Target, a PRD domain-containing protein from Bacillales: MEGKVQELYRKSENYELCVEVMQFTENLLRQEHIQTTDAQKLSLLSHLSAMVYRSTHKERIEPIDKHLFQEVSKQSIEMAEKVCNRLTDLHEDEKYLLSIHFETAKMKD

Starting nanobody, numbered sequentially along the chain: QLQLVESGGGLVQAGGSMRLSCAASRNIILNTMGWHRQAPGKQRELVAKIDVSDTDYADSVKGRFTISRDNTKNTVYLQMNSLKVEDTAVYYCAAEDSRTGETYWGQGTQVTVSS

In silico complex, binder last:
């Protein structure tokens, strides 16, 4: 896990910012009382690394079909928006893609 | 209530490639999706699964099979390369509902690898 984590931070091409964004995200999850497995944490980091990369290189995603996200809670979207706001030059729809990570982590029985 | 339909199976020579598709009847963005297989006389076994973007594979297929998904098409894929006779099985698409833990299954598609 440690080696994969370091690789993902490097793939963001802004290592320090990716570390900061991951720490911010983990604090937010803690504040919202959302537990994550190690696999979920790695998947989340992989996504955040890609977001940092897109922010750094000004590479925007395509607009998304928002109907796909109708079942995602307002809480998860708002959490994702807070994380996205830590970065610049992201498409406004990035919050929807990130929100899935928060929503699925909440659903553990 | 979630319906899954597999396609793309058939006969292929050992060493060949094949791509399976699984079409879902509705949005699967919050589901863990997977492929399982059952060879004659054997128990069904997990082949690959994907949630959000994290993947996991059975040891017997690592490096040869790739699971992917296209949420805009409600479709999951299994790319199978370097096929072996031992890969011969009925392949089933599965969707796990994250809220309930319930699993929905397709009817399966036959993959036959000939030497």
């Amino acid at each position: 896990m440690e080696g994969k984590v370091q690789e993902l931070y490097r793939k963001s091409e802004n290592y320090e910012l990716c570390v900061e964004v991951m720490q911010f995200t983990e604090n937010l999850l803690r504040q919202e009382h959302i537990q994550t497995t190690d696999a979920q944490k790695l998947s989340l980091l992989s996504h955040l690394s890609a977001m940092v990369y897109r922010s750094t290189h000004k590479e925007r995603i395509e607009p998304i079909d928002k109907h796909l996200f109708q079942e995602v809670s307002k809480q998860s979207i708002e959490m994702a928006e807070k994380v996205c706001n830590r970065l610049t030059d992201l498409h406004e729809d990035e919050k929807y893609l990130l929100s899935i990570h928060f929503e699925t982590a909440k659903m553990k029985d | 209530q979630l319906q899954l339909v597999e396609s793309g199976g058939g006969l292929v020579q050992a060493g060949g490639s094949m791509r399976l598709s699984c079409a879902a009847s509705r949005n699967i963005i919050l589901n863990t999706m997977g492929w399982h297989r059952q060879a004659p006389g054997k128990q069904r076994e997990l082949v690959a699964k994907i949630d959000v973007s994290d993947t996991d594979y059975a040891d017997s297929v690592k490096g040869r099979f790739t699971i992917s998904r296209d949420n805009t098409k409600n479709t999951v894929y299994l790319q199978m390369n370097s096929l072996k006779v031992e890969d011969t099985a009925v392949y089933y698409c599965a969707a796990e509902d994250s809220r309930t833990g319930e699993t929905y299954w397709g009817q399966g598609t036959q993959v036959t690898v000939s030497s």

All structures and effects described here are computed predictions rather than measurements, and real binding may differ.

## Trial 1: Asn27

Asn27→Lys replaces a CDR1 residue that rests against target Leu68 and hydrogen-bonds to its backbone. The change is predicted to hurt binding. The variant has no reliable placement on the target, but a long, charged lysine may be unable to reproduce the short amide's backbone bond.

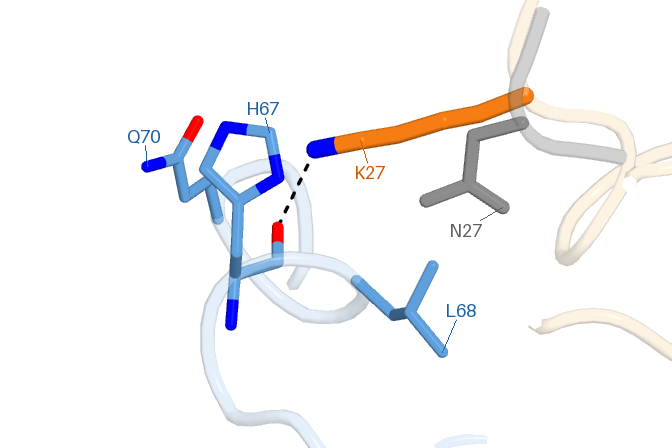
Asn27→Lys, with the old side chain in gray, the new one in orange, and target His67, Leu68 and Gln70 in blue. Dashes in these pictures mark polar contacts in a single prediction; the text counts only contacts that most of the models share.

## Trial 2: Ile29

Ile29→Phe enlarges a CDR1 side chain that sits against target Phe69 and Ile100. For this swap, the model expects binding to fall. No dependable complex emerges. Both residues are hydrophobic, so the likely problem is the size or shape of the ring.

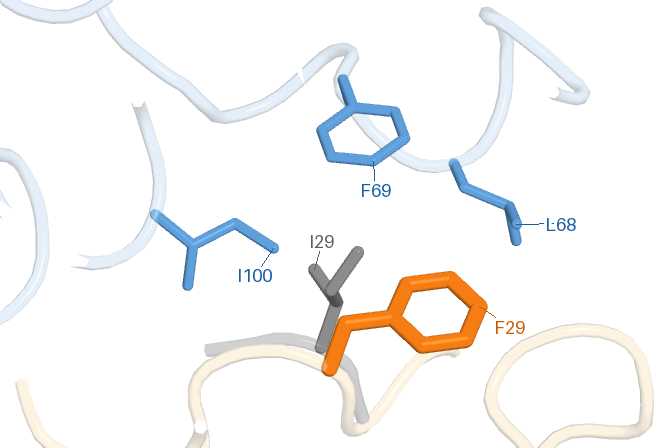
Ile29→Phe, overlaid on the earlier pose, with target Leu68, Phe69 and Ile100.

## Trial 3: Val52 and Ser98

Val52→His in CDR2 is paired with Ser98→Leu in CDR3. The valine touches target Ile100 and His101, and the serine touches target Met107. The variant is predicted to bind more tightly than the starting design and becomes the running best.

His52 keeps the valine's partners and adds target Thr104, while Leu98 meets Thr104 instead of Met107. Binder Asp54 also gains a hydrogen bond to target Ser43. Larger side chains covering Thr104 may explain the gain, though neither swap is tested alone.

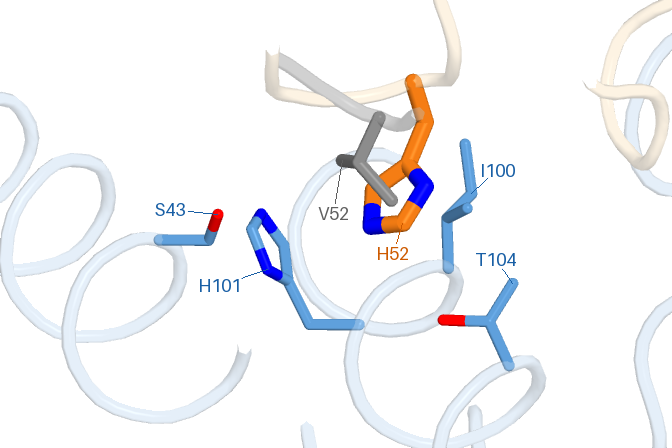
Val52→His with target Ser43, Ile100, His101 and Thr104.

## Trial 4: Asn27, Ile29 and Asp54

This trial combines Asn27→Gly, Ile29→Phe and Asp54→Asn. In the running best, Asn27 bonds to the backbone of target Leu68, Ile29 lies against target Leu68, Phe69 and Ile100, and Asp54 bonds to target Ser43. The binder ends up binding worse in the prediction, and its position is uncertain. Glycine removes the bonding amide and phenylalanine is already unfavorable alone, so either could contribute.

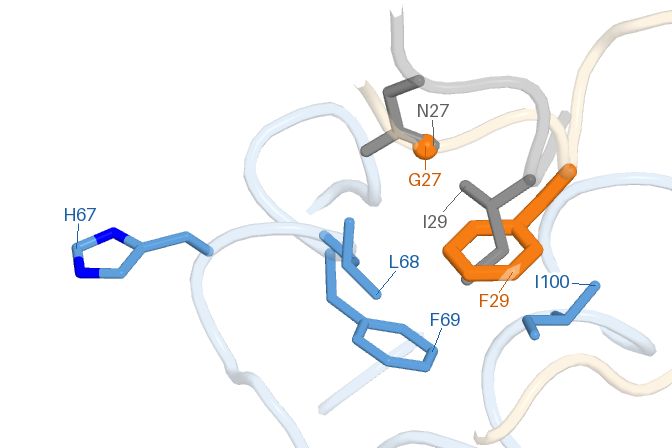
Ile29→Phe and Asn27→Gly with target His67, Leu68, Phe69 and Ile100.

## Trial 5: Ile29, Ser53 and Asp54

Ile29→Thr alters the contact with the target's hydrophobic Leu68, Phe69 and Ile100, while Ser53→Asp and Asp54→Thr replace CDR2 residues that hydrogen-bond to target Ser43. The variant is dropped, as it is predicted to bind far worse. Its contacts cannot be assigned. A smaller, polar threonine plausibly suits the hydrophobic patch poorly, but the CDR2 swaps may matter too.

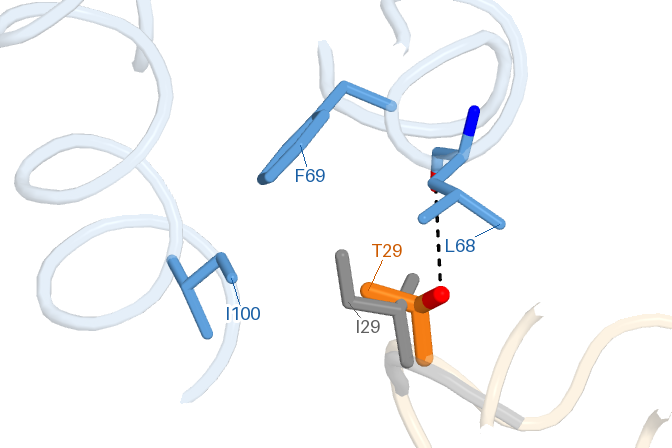
Ile29→Thr with target Leu68, Phe69 and Ile100.

## Trial 6: Leu30 and Asp54

Leu30→His accompanies Asp54→Thr. The CDR1 leucine lies against target Glu71, Ile100 and Glu103, and the aspartate bonds to target Ser43. Together the changes greatly hurt predicted binding, leaving no well-defined complex. A polar ring may be a poor substitute for leucine's aliphatic surface, although its effect cannot be separated from that of Thr54.

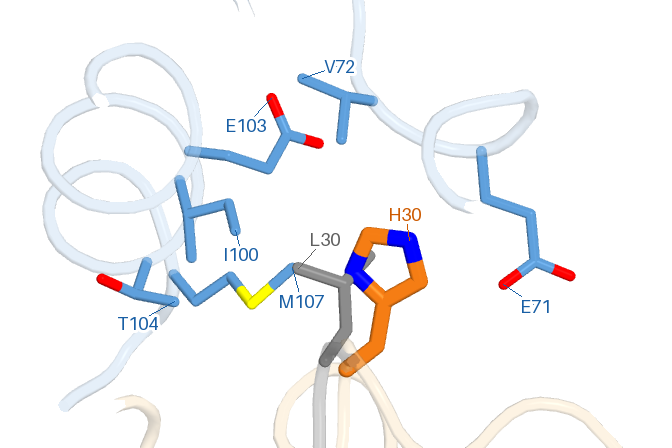
Leu30→His, overlaid on the earlier pose, with target Glu71, Val72, Ile100, Glu103, Thr104 and Met107.

## Trial 7: Ile29 and Leu98

Ile29→Tyr and Leu98→Tyr replace aliphatic residues that touch the target's hydrophobic patch and Thr104, respectively. For this pair, the model expects binding to fall sharply. It does not settle on a binding mode. The bulky rings may crowd either site.

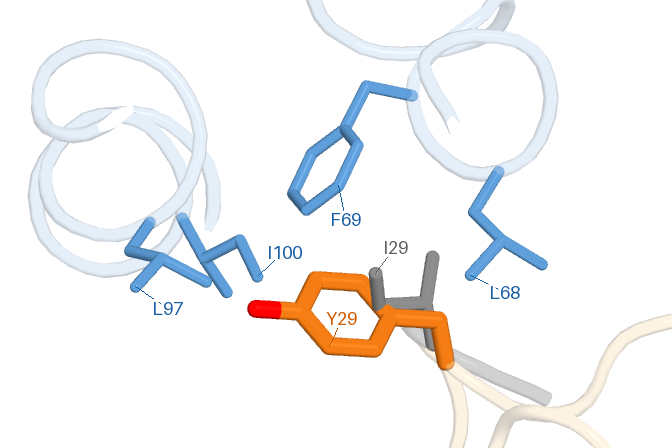
Ile29→Tyr, overlaid on the earlier pose, with target Leu68, Phe69, Leu97 and Ile100.

## Trial 8: Ile29

Ile29→Trp is the only swap, at the contact with target Leu68, Phe69 and Ile100. The modelled complex is far less tight than that of the running best. Its geometry is unreliable, but the result suggests that this patch has too little room for an indole.

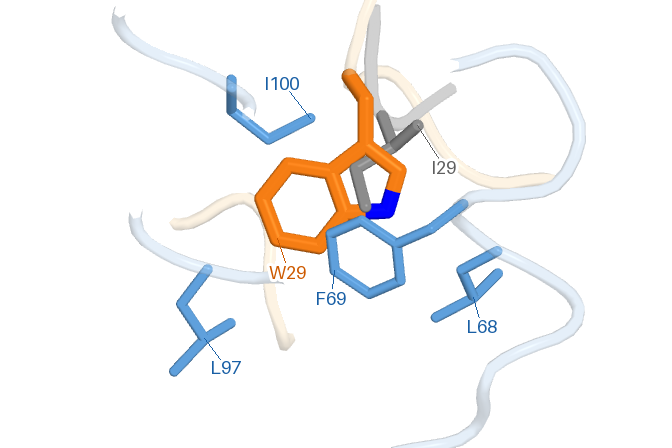
Ile29→Trp with target Leu68, Phe69, Leu97 and Ile100.

## Trial 9: Asp54

Asp54→Ser shortens and neutralizes a side chain that hydrogen-bonds to target Ser43. The binder ends up with about the same predicted binding, and the running best is unchanged. Ser54 makes no lasting target contact, while the binder's framework residue Asn71 comes to touch target Leu68. The aspartate's bond therefore appears dispensable.

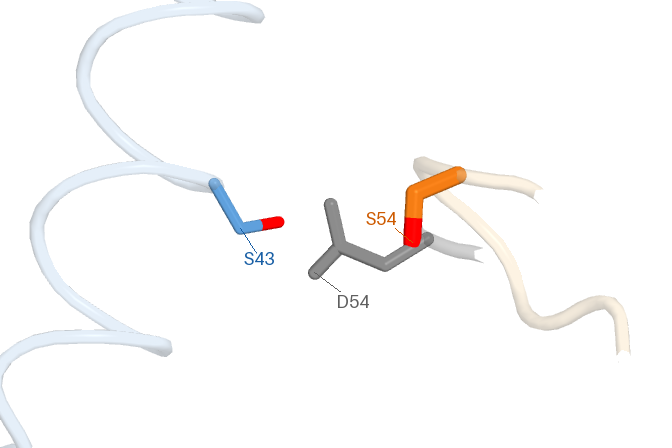
Asp54→Ser with target Ser43.

## Trial 10: His52, Asp54 and Arg99

The swaps are His52→Val, Asp54→Gln and Arg99→His. His52 touches target Ile100, His101 and Thr104, and Asp54 bonds to target Ser43. Arg99, in CDR3, forms a salt bridge with target Glu71 and leans on target Met107. This variant is set aside, with weaker binding expected. No trustworthy arrangement is found, though shorter reach at position 52 and loss of the arginine's charge are both possible causes.

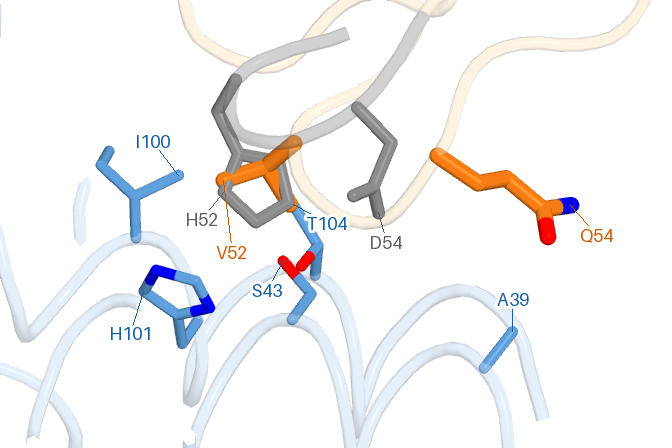
His52→Val and Asp54→Gln with target Ala39, Ser43, Ile100, His101 and Thr104.

## Trial 11: Ile29

Ile29→Phe is now made alone in the design carrying His52 and Leu98, where the isoleucine meets target Leu68, Phe69 and Ile100. The change is predicted to hurt binding severely, and the binder cannot be placed with confidence. As in trial 2, the patch seems to prefer a compact, branched side chain to a flat ring.

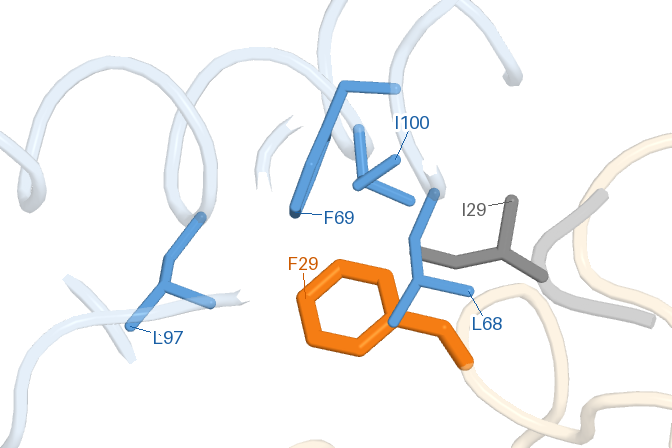
Ile29→Phe with target Leu68, Phe69, Leu97 and Ile100.

## Trial 12: His52, Ser53 and Arg99

His52→Leu, Ser53→Asn and Arg99→Tyr are made together. On the target, the histidine touches Ile100, His101 and Thr104, the serine bonds to Ser43, and the arginine meets Glu71 and Met107. The model expects a large fall in binding. The new contacts are unresolved, and the loss could reflect the missing salt bridge, a disturbed CDR2 fit, or both.

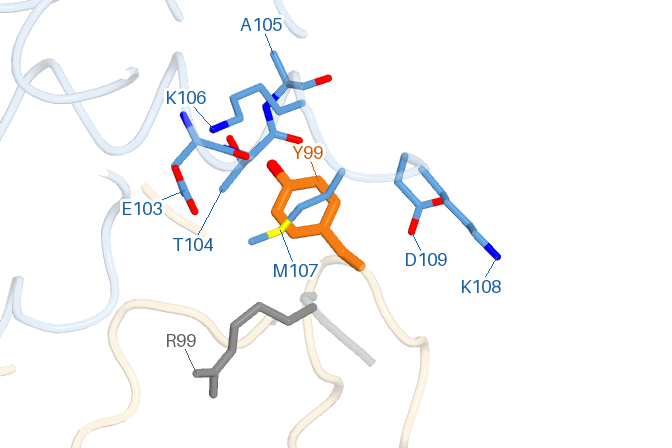
Arg99→Tyr, overlaid on the earlier pose, with target residues Glu103 through Asp109.

## Trial 13: Asp54

Asp54→Gly removes a CDR2 side chain that hydrogen-bonds to target Ser43. The complex is predicted to be far tighter than that of the running best, and the swap is carried forward.

Gly54 has no persistent target contact, but binder Arg99 now lies against target Glu103 and forms a salt bridge with it. Removing the charge at position 54 seems insufficient as an explanation, since serine does so without benefit. Glycine may instead permit a loop conformation that seats the whole binder better.

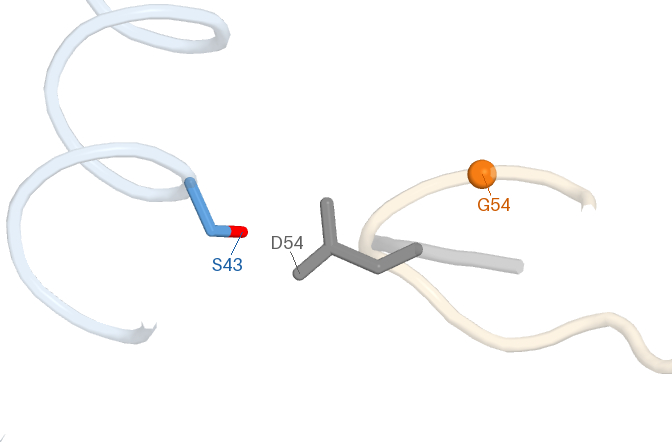
Asp54→Gly with target Ser43.

## Trial 14: Arg99

Arg99→Tyr replaces the residue that pairs with target Glu103 and touches target Met107. The binder ends up binding far worse in the model, with no clear docking position. Tyrosine offers bulk but no positive charge, so this single swap suggests that the salt bridge, or arginine's flexible reach, is important.

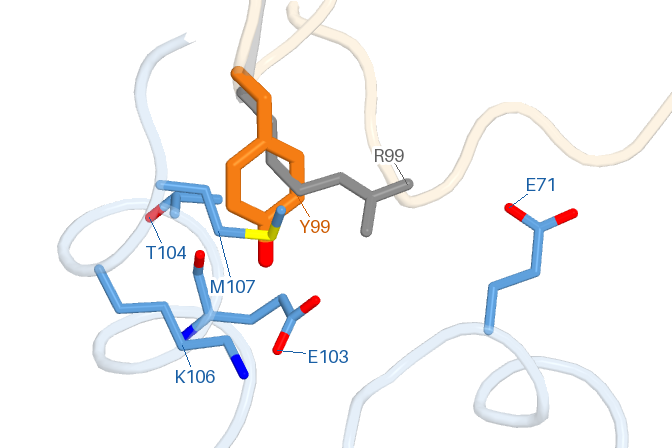
Arg99→Tyr, overlaid on the earlier pose, with target Glu71, Glu103, Thr104, Lys106 and Met107.

## Trial 15: Glu96, Leu98 and Gly101

Glu96→Arg, Leu98→Ser and Gly101→Lys all fall in CDR3. Leu98 touches target Thr104, whereas the other two have no stable target contact. The variant is kept as the running best, with better predicted binding.

The restored Ser98 hydrogen-bonds to the backbone of target Thr104. Arg96 has no steady partner on the target, and Lys101 only grazes target Met107. Binder Leu30 gains contact with target Thr104, and Arg99 trades target Met107 for Thr104 and Lys106. The new bond and a resettled loop may account for the gain, as may the added positive charge, but no single swap can be credited.

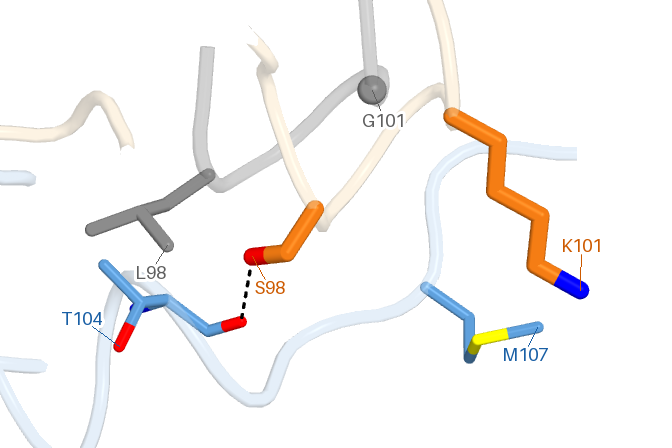
Leu98→Ser and Gly101→Lys with target Thr104 and Met107.

## Trial 16: Arg26, Ser98 and Arg99

The swaps are Arg26→Lys, Ser98→Asn and Arg99→Gln. Arg26, in CDR1, forms a salt bridge with target Glu71, and Ser98 bonds to the backbone of target Thr104. Arg99 pairs with target Glu103 and lies along Thr104, Lys106 and Lys108, sharing a backbone-to-backbone hydrogen bond with Lys108 despite their nearby like charges.

The combined change is predicted to hurt binding greatly, and no credible pose results. Losing the charge at position 99 would fit trial 14, although the other swaps may contribute.

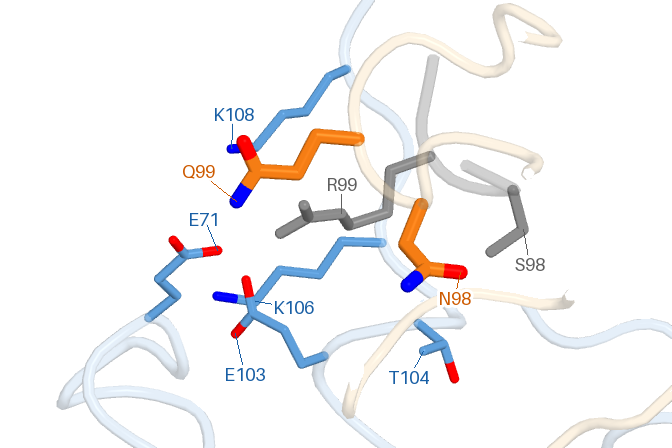
Arg99→Gln and Ser98→Asn, overlaid on the earlier pose, with target Glu71, Glu103, Thr104, Lys106 and Lys108.

## Resulting design

The overall best is the trial 15 variant, which differs from the start by Val52→His, Asp54→Gly, Glu96→Arg and Gly101→Lys. It is predicted to bind far better than the start, and its interface is modelled with confidence.

Its sequence is: QLQLVESGGGLVQAGGSMRLSCAASRNIILNTMGWHRQAPGKQRELVAKIDHSGTDYADSVKGRFTISRDNTKNTVYLQMNSLKVEDTAVYYCAARDSRTKETYWGQGTQVTVSS

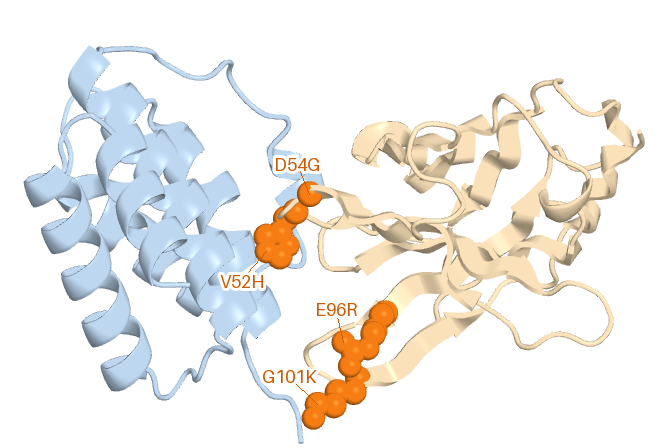
The whole final complex, with the target in pale blue, the binder in pale orange, and side chains that differ from the start as orange spheres.

## What the predictions favor

In CDR1, the predictions favor aliphatic side chains of moderate size: Ile29 against target Leu68, Phe69 and Ile100, and Leu30 against target Glu71, Ile100, Glu103 and Thr104. Beside them, the short amide of Asn27 bonds to the target backbone, and Arg26 pairs with target Glu71.

In CDR2, they favor glycine at position 54, apparently for conformational reasons. His52 covers target Ile100, His101 and Thr104, and Ser53 bonds to target Ser43, though neither position is varied alone. In CDR3, they favor the long, positive Arg99 facing target Glu103 and, less certainly, a small hydrogen-bonding serine at position 98.

The clearest things to avoid are aromatic rings at binder position 29, lysine at 27 and tyrosine at 99. Polar replacements for Ile29 or Leu30, and histidine or glutamine in place of Arg99, also accompany weaker predicted binding, but are tested only alongside other swaps.